Side-chain changes in a minibinder against a DUF192 domain-containing protein

The starting design is a helical minibinder of 94 residues, modelled against a DUF192 domain-containing protein from the Terrabacteria group. It sits on a largely hydrophobic surface made of loops and a little helix.

Target: MARPRAVHERTGKVLAEELEVPRTIFGRGIGLMFRRELEPGRGMWINPCEGGSITMVFMRFAIDAVFLDRNERVKKVYTRLPPWWGVVWFVWGAQSVLELPAGSTADMDLQAGDQIRIA

Starting design: GPEKKFMKAHKKSAKKAAASDSEKDIVKEFLNVMKAGGFKMTAKQFKQLLADKKNKAAVIDFMKDEAKETREKGGNKDIAILYEKLLKIALLSN

A model of the two together, with the target as the first chain:
């Protein structure tokens, strides 16, 4: 089963070459917890993301988070959410989120409304 | 802020777990830490997590490293004990 990649349409830059897409409510809740690291070019697409929120509890590393609406357009970007106590409290209109290694969104000029192509 | 709130809850749960020899109590306090971080998990779901071979290995590695790092950095002793007790529980799970 091929894992999708994520591309920022406006710039053509790749956010992730290979996304894990957890299929269960439990898998989406656990997300990247307990993992030692997340390699550059890897990530997780949590779809749906319940309540448009993130907890970093039991996370070992920081992440960049890209919240997307139902059309996979950028709603909000959080950079370098800290391990353990990083929290995002509700992103209005978000349907899903890309969780990526910290730094993955650097130099991409992600703006609200930008299309992310996930395939 | 959110760091202070989480660390206070983390230490509180760790103190309770350090004072207990009951597996049920230790797991409960672990789940309370998770809840303080905004994620709810039941004891049944925790068993489910450990039943998956890959998840079990990741949890064991996490608990081992967390306990070790906490002691090496002179961190909260009860937090280290919490993860040492959880590690033992995870290693003995089937």
């Amino acid at each position: 089963m091929a894992r999708p990649r994520a591309v920022h349409e406006r710039t053509g830059k790749v956010l992730a070459e290979e996304l894990e897409v957890p299929r269960t409510i439990f898998g989406r809740g656990i997300g990247l917890m307990f993992r030692r690291e997340l390699e550059p070019g890897r990530g997780m697409w949590i779809n749906p993301c319940e309540g448009g929120s993130i907890t970093m509890v039991f996370m070992r590393f920081a992440i960049d988070a890209v919240f997307l609406d139902r059309n996979e357009r950028v709603k909000k970007v959080y950079t370098r959410l800290p391990p353990w106590w990083g929290v995002v409290w509700f992103v209005w209109g978000a349907q899903s989120v890309l969780e990526l290694p910290a730094g993955s969104t650097a130099d991409m000029d992600l703006q609200a409304g930008d299309q992310i192509r996930i395939a | 802020g959110p760091e202070k709130k989480f660390m206070k809850a983390h230490k509180k749960s760790a103190k309770k777990a350090a004072a207990s020899d009951s597996e049920k109590d230790i797991v409960k306090e672990f789940l309370n830490v998770m809840k303080a971080g905004g994620f709810k998990m039941t004891a049944k779901q925790f068993k489910q997590l450990l039943a998956d071979k890959k998840n079990k290995a990741a949890v064991i590695d996490f608990m081992k490293d967390e306990a070790k790092e906490t002691r090496e950095k002179g961190g909260n002793k009860d937090i280290a004990i919490l993860y040492e007790k959880l590690l033992k529980i995870a290693l003995l799970s089937n």

Binder helix 1 lies against target W84 and W85, and helix 2 covers target F58. The following loop and helix 3 meet the target's helical patch at F26, G29 and I30. Helix 4 reaches target F34, F58 and W84, and its D61 and D65 form salt bridges with target R36 and R60.

The structures and the effect of each mutation are computed, not measured. Each variant is built on the best design so far, called the reference, and compared with it. Mutations are always in the binder.

1. Q45T replaces a helix 3 glutamine that only grazes target F26. The prediction flags a possible affinity gain. T45 rests against F26, and binder M34 picks up target M33. A shorter side chain may let this region settle closer to the target. Q45T is carried forward.

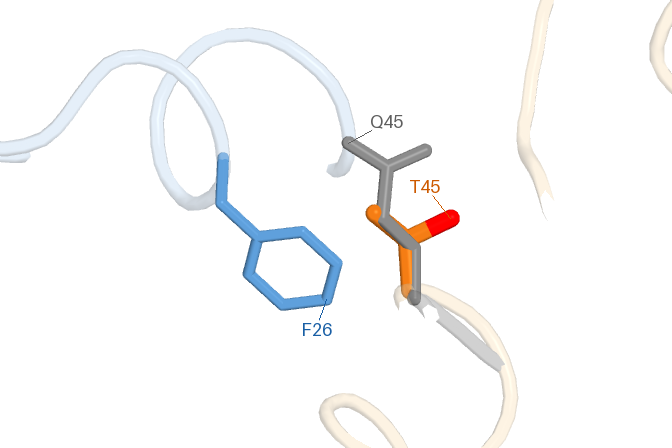
Q45T beside target F26, with the old side chain in gray, the new one in orange and target residues in blue. Dashes in these pictures mark polar contacts in a single prediction; the text counts only contacts that most of the models share.

2. F30Y adds a hydroxyl to a helix 2 ring that lies against target F34 and F58. On a quick computed pass, it seems to hurt binding badly. The binder can no longer be placed reliably, so the new contacts are unknown. Burying a polar group among those rings is probably costly. F30 stays.

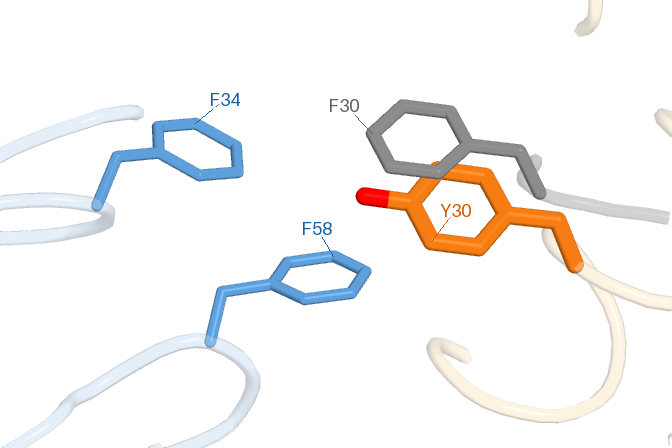
F30Y with target F34 and F58.

3. H10W enlarges a helix 1 residue that touches target W84. In this binder, it is predicted to reduce binding sharply. No dependable binding arrangement emerges, perhaps because the space beside W84 fits an imidazole but not an indole. H10 stays.

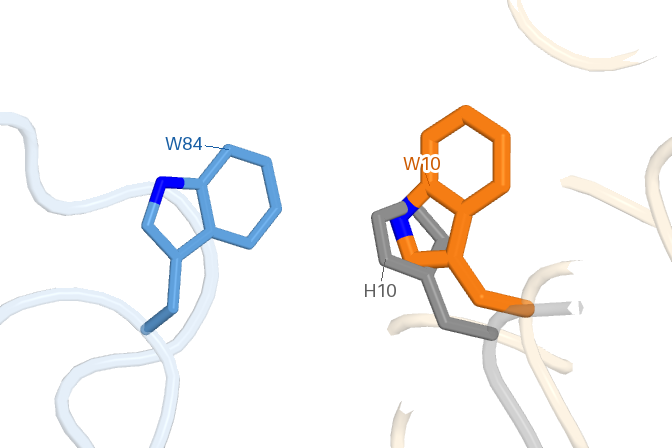
H10W next to target W84.

4. E66A trims a helix 4 glutamate that leans on target W84. If it goes ahead, the reference is expected to remain the better binder. Alanine makes no consistent contact with the target, which suggests that glutamate's longer side chain usefully covers the indole despite its charge. E66 is kept.

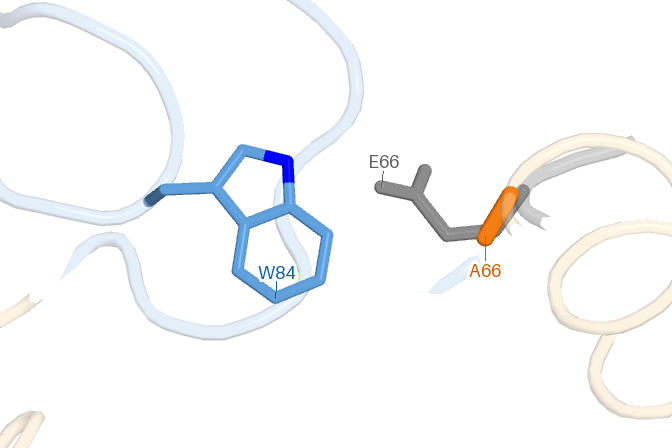
E66A next to target W84.

5. D61Q neutralizes a helix 4 aspartate that pairs with target R36 and R60. Compared with the reference, it produces roughly equivalent predicted binding. Q61 holds no lasting contact, while binder P2 meets target W85. The lost salt bridges may matter little because binder D65 serves the same arginines. The reference keeps D61.

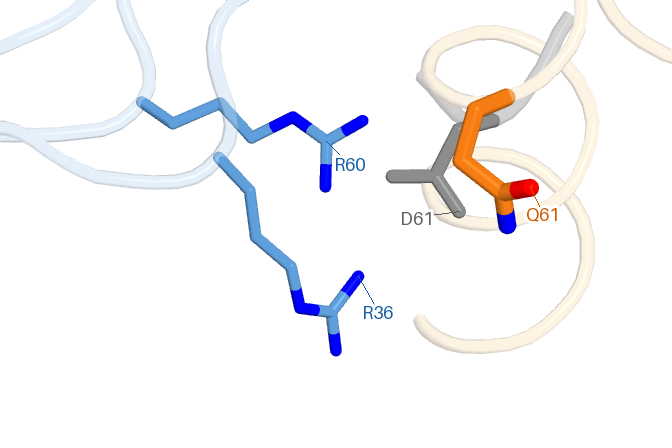
D61Q with target R36 and R60.

6. L49Y and V59L enlarge a helix 3 leucine touching target F26, I30 and F34, and a helix 4 valine touching target F34. The prediction flags a possible large affinity loss. Both new residues keep those partners, while binder F39 gains target I30 and binder M34 loses target M33. These contacts do not explain the drop. Crowding is plausible, but neither mutation can be singled out. Both are dropped.

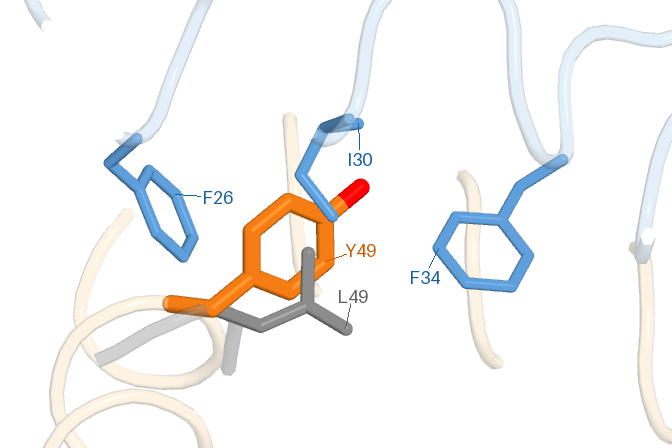
L49Y among target F26, I30 and F34.

7. D61I and F62Y change neighbors on helix 4, where D61 pairs with target R36 and R60, and F62 sits among target F34, F58, R60 and W84. At first pass, predicted binding seems to suffer greatly. I61 only brushes R36, while Y62 hydrogen bonds to W84 and keeps its other partners. Contacts shift elsewhere too: binder F6, H10 and F30 lose target V57, W84 and F34 respectively, while binder F30 and V33 gain W84 and binder F39 gains V57. Since D61Q is tolerated, the hydroxyl is a reasonable suspect, though isoleucine may carry its own cost. Neither is kept.

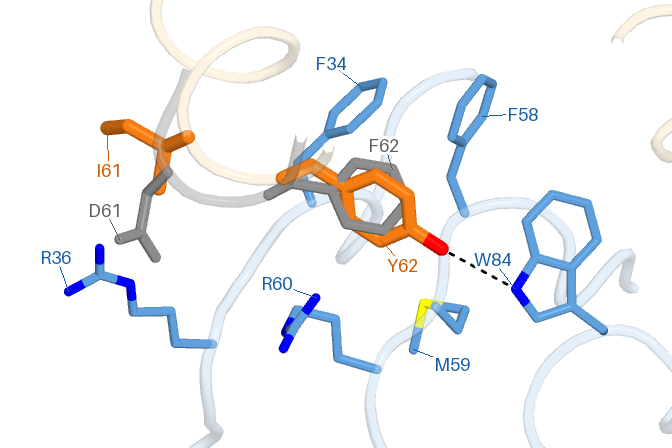
F62Y and D61I with target F34, R36, F58, M59, R60 and W84.

8. M34I and L49V introduce beta-branched residues where M34 touches target M33 and F58, and L49 touches target F26, I30 and F34. In this binder, the pair greatly reduces modelled binding. No trustworthy placement is found. Both replacements have less reach and suit helices less well, so either could be responsible. The reference is unchanged.

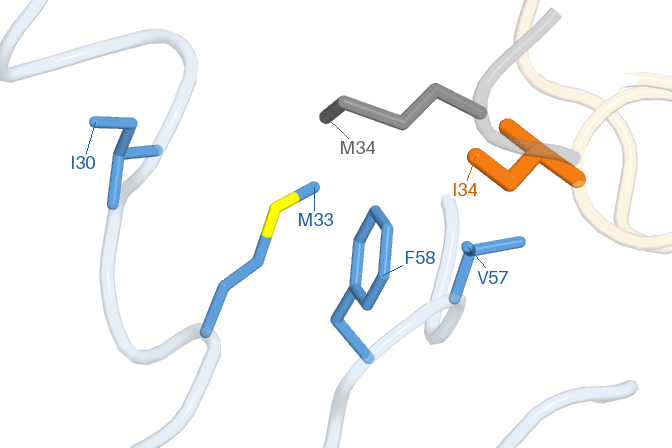
M34I with target I30, M33, V57 and F58.

9. A58N lengthens a helix 4 alanine that scarcely reaches target F34 and R60. With this mutation, the reference is predicted to be outperformed as a binder. N58 lies against target F34, and that added coverage probably outweighs a new close approach between binder K54 and target R35, both positive. A58N joins the reference.

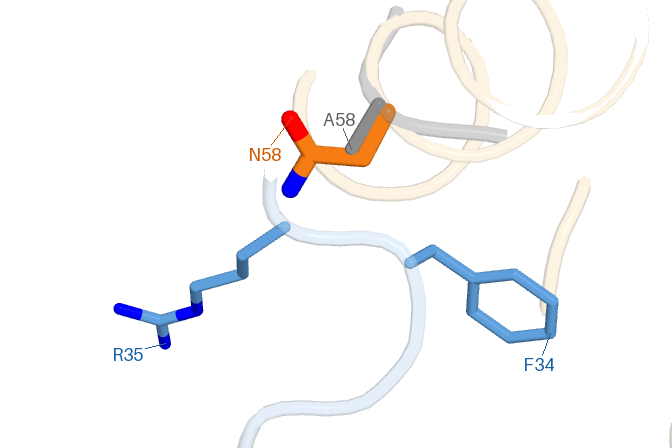
A58N with target F34 and R35.

10. Q48M swaps a helix 3 glutamine resting on target F26 for a nonpolar residue of similar length. Set against the reference, it gives about the same computed binding. M48 also rests on F26, so reach may matter more than polarity here. Q48 stays.

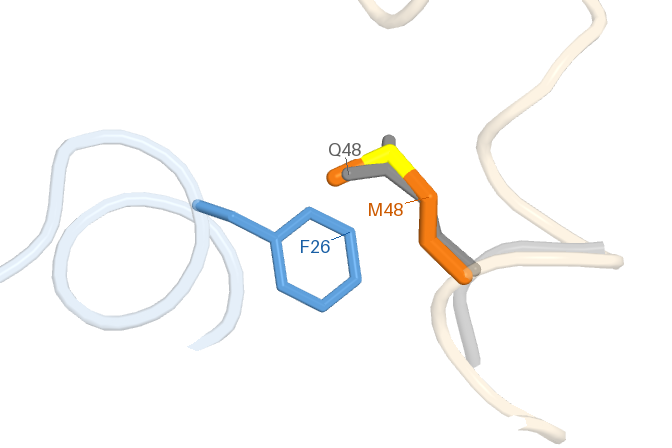
Q48M beside target F26.

11. Y83E replaces a helix 5 tyrosine that contacts target F58. It is flagged for a possible steep fall in predicted affinity. E83 has no stable hold on the target, and binder E66 loses target W84, although binder F39 gains target I30. The likely cost is trading an aromatic ring for a charge beside a hydrophobic cluster. Y83 stays.

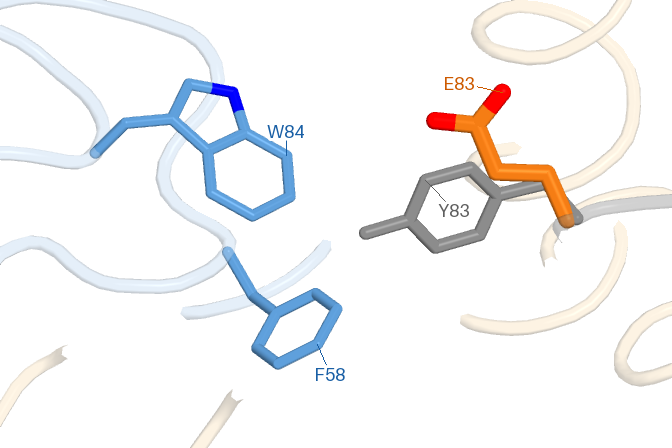
Y83E with target F58 and W84.

12. F39H and F62E alter a loop ring touching target G29, M33 and T55, and the helix 4 ring among target F34, F58, R60 and W84. A quick look at the prediction suggests they hurt binding severely. The binder's position becomes uncertain. A buried carboxylate at 62 could be expensive even near an arginine, but the histidine's share cannot be separated. Both phenylalanines remain.

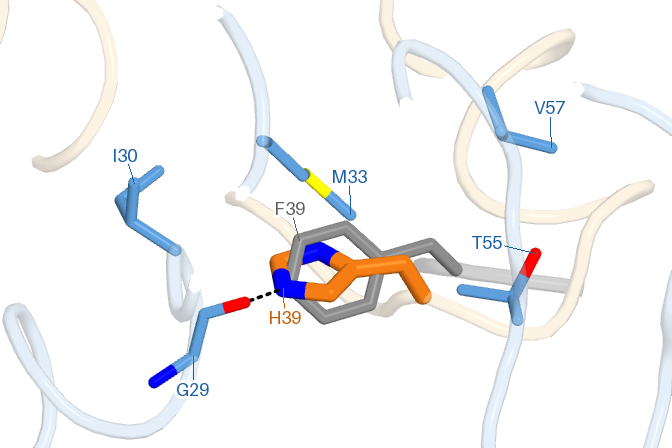
F39H with target G29, I30, M33, T55 and V57.

13. M34Q puts an amide where helix 2 methionine meets target M33 and F58. In this binder, it lowers predicted binding. Q34 keeps F58 but exchanges M33 for target V57. These nonpolar surroundings probably offer little compensation for stripping water from an amide. The mutation is not adopted.

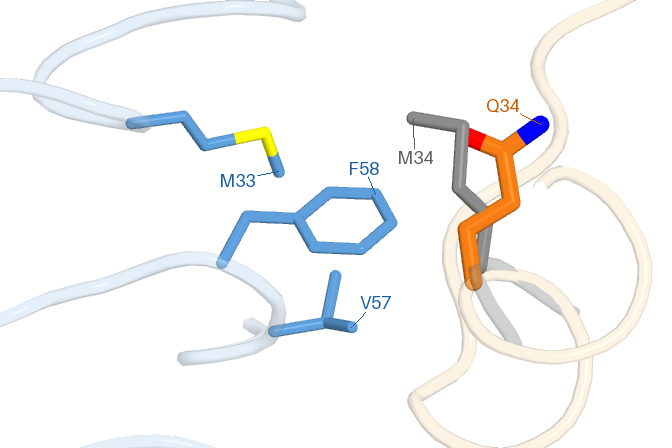
M34Q with target M33, V57 and F58.

14. P2Y and E3K change the start of helix 1, where P2 skims target W85 and E3 lies against it. If both go ahead, the variant is expected to outbind the reference. Y2 and K3 both contact W85. Binder N58 gains target R35, while binder M34 and F39 lose target M33 and T55 respectively. Aromatic contact from Y2 is a plausible reason, but the charge reversal may also contribute. Both are carried forward.

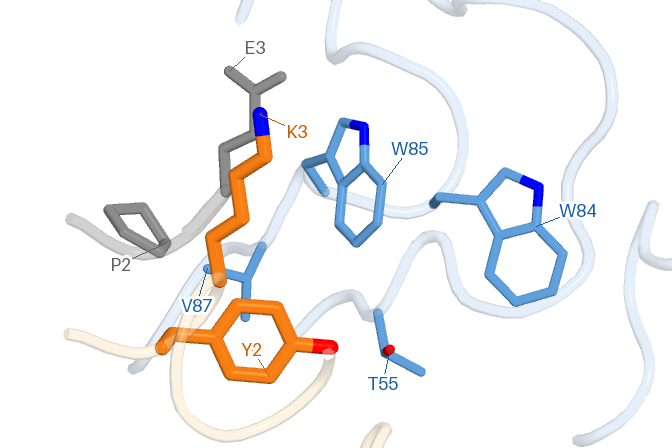
P2Y and E3K with target T55, W84, W85 and V87.

15. G37T adds a side chain to a helix 2 glycine whose backbone hydrogen bonds to target T55. Compared with the reference, it produces looser modelled binding. T37 touches target V57, but the hydrogen bond is gone, and binder Y2 and F39 lose target W85 and M33 respectively. Glycine probably allows a close backbone approach that threonine obstructs. G37 stays.

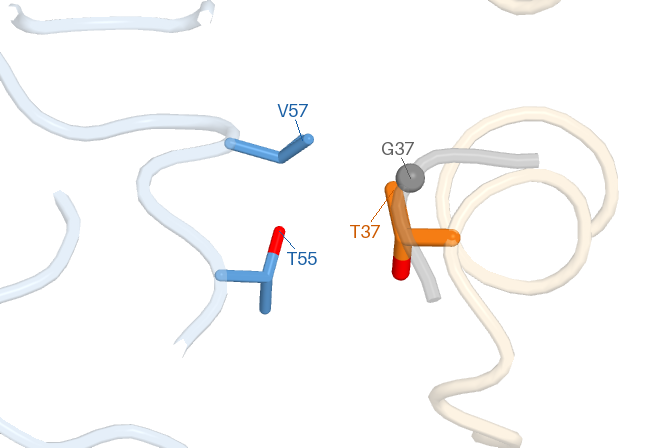
G37T with target T55 and V57.

16. M34F and T45D replace a methionine now touching only target F58 and a threonine touching target F26. The prediction flags a possible gain in affinity. The binder's new F34 contacts target M33, F34 and F58, while D45 stays on F26. Binder Y2 also gains target V87, and binder Y83 gains target F58. The larger ring may fill the hydrophobic patch better, though the two effects are not isolated. Both are kept.

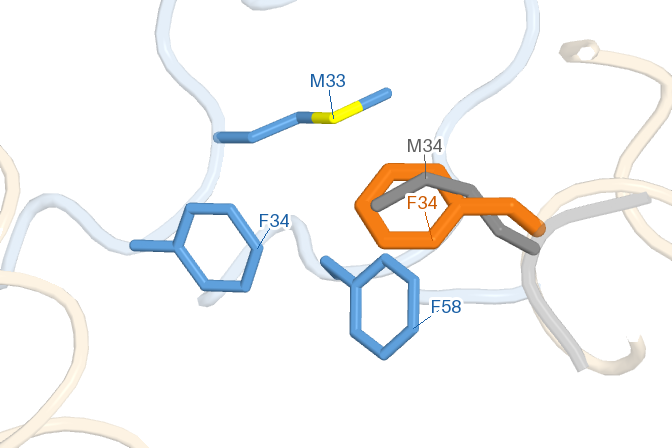
Binder M34F with target M33, F34 and F58.

The best design overall is variant 16, which carries P2Y, E3K, M34F, Q45D and A58N relative to the start. It is predicted to bind far better than the starting design, and its interface is modelled with confidence.

Final design: GYKKKFMKAHKKSAKKAAASDSEKDIVKEFLNVFKAGGFKMTAKDFKQLLADKKNKANVIDFMKDEAKETREKGGNKDIAILYEKLLKIALLSN

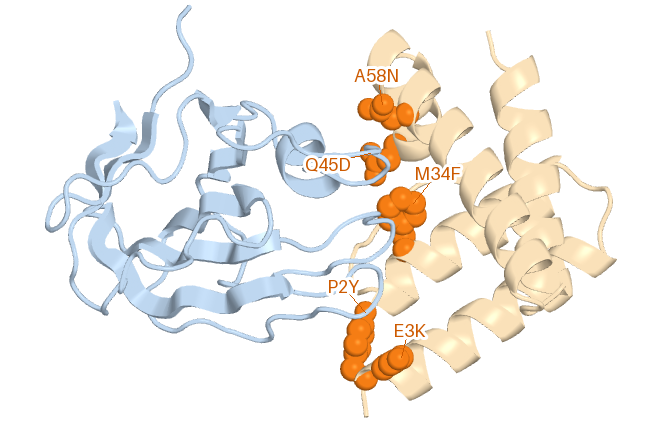
The final complex, with the target in pale blue, the binder in pale orange and side chains that differ from the start as orange spheres.

The predictions favor a binder that covers target F34, F58 and W84 with closely fitting, mostly nonpolar side chains. That means phenylalanine at binder positions 30 and 62, tyrosine at 83, and methionine or phenylalanine at 34. Binder F39, L49 and V59 extend this surface, although they are only changed in paired mutations. Glycine at 37 preserves the backbone hydrogen bond to target T55.

Around that center, they favor binder H10 and E66 against target W84, a short residue at 45 beside target F26, asparagine at 58 against target F34, and the Y2 and K3 pair at target W85, with Y2 also reaching target V87 and W89. Binder position 48 accepts glutamine or methionine, and the salt bridges from 61 appear dispensable. The predictions argue against new polar or charged groups in the aromatic center, a bulky ring at 10, and enlarging 49 and 59 or beta-branching 34 and 49 together.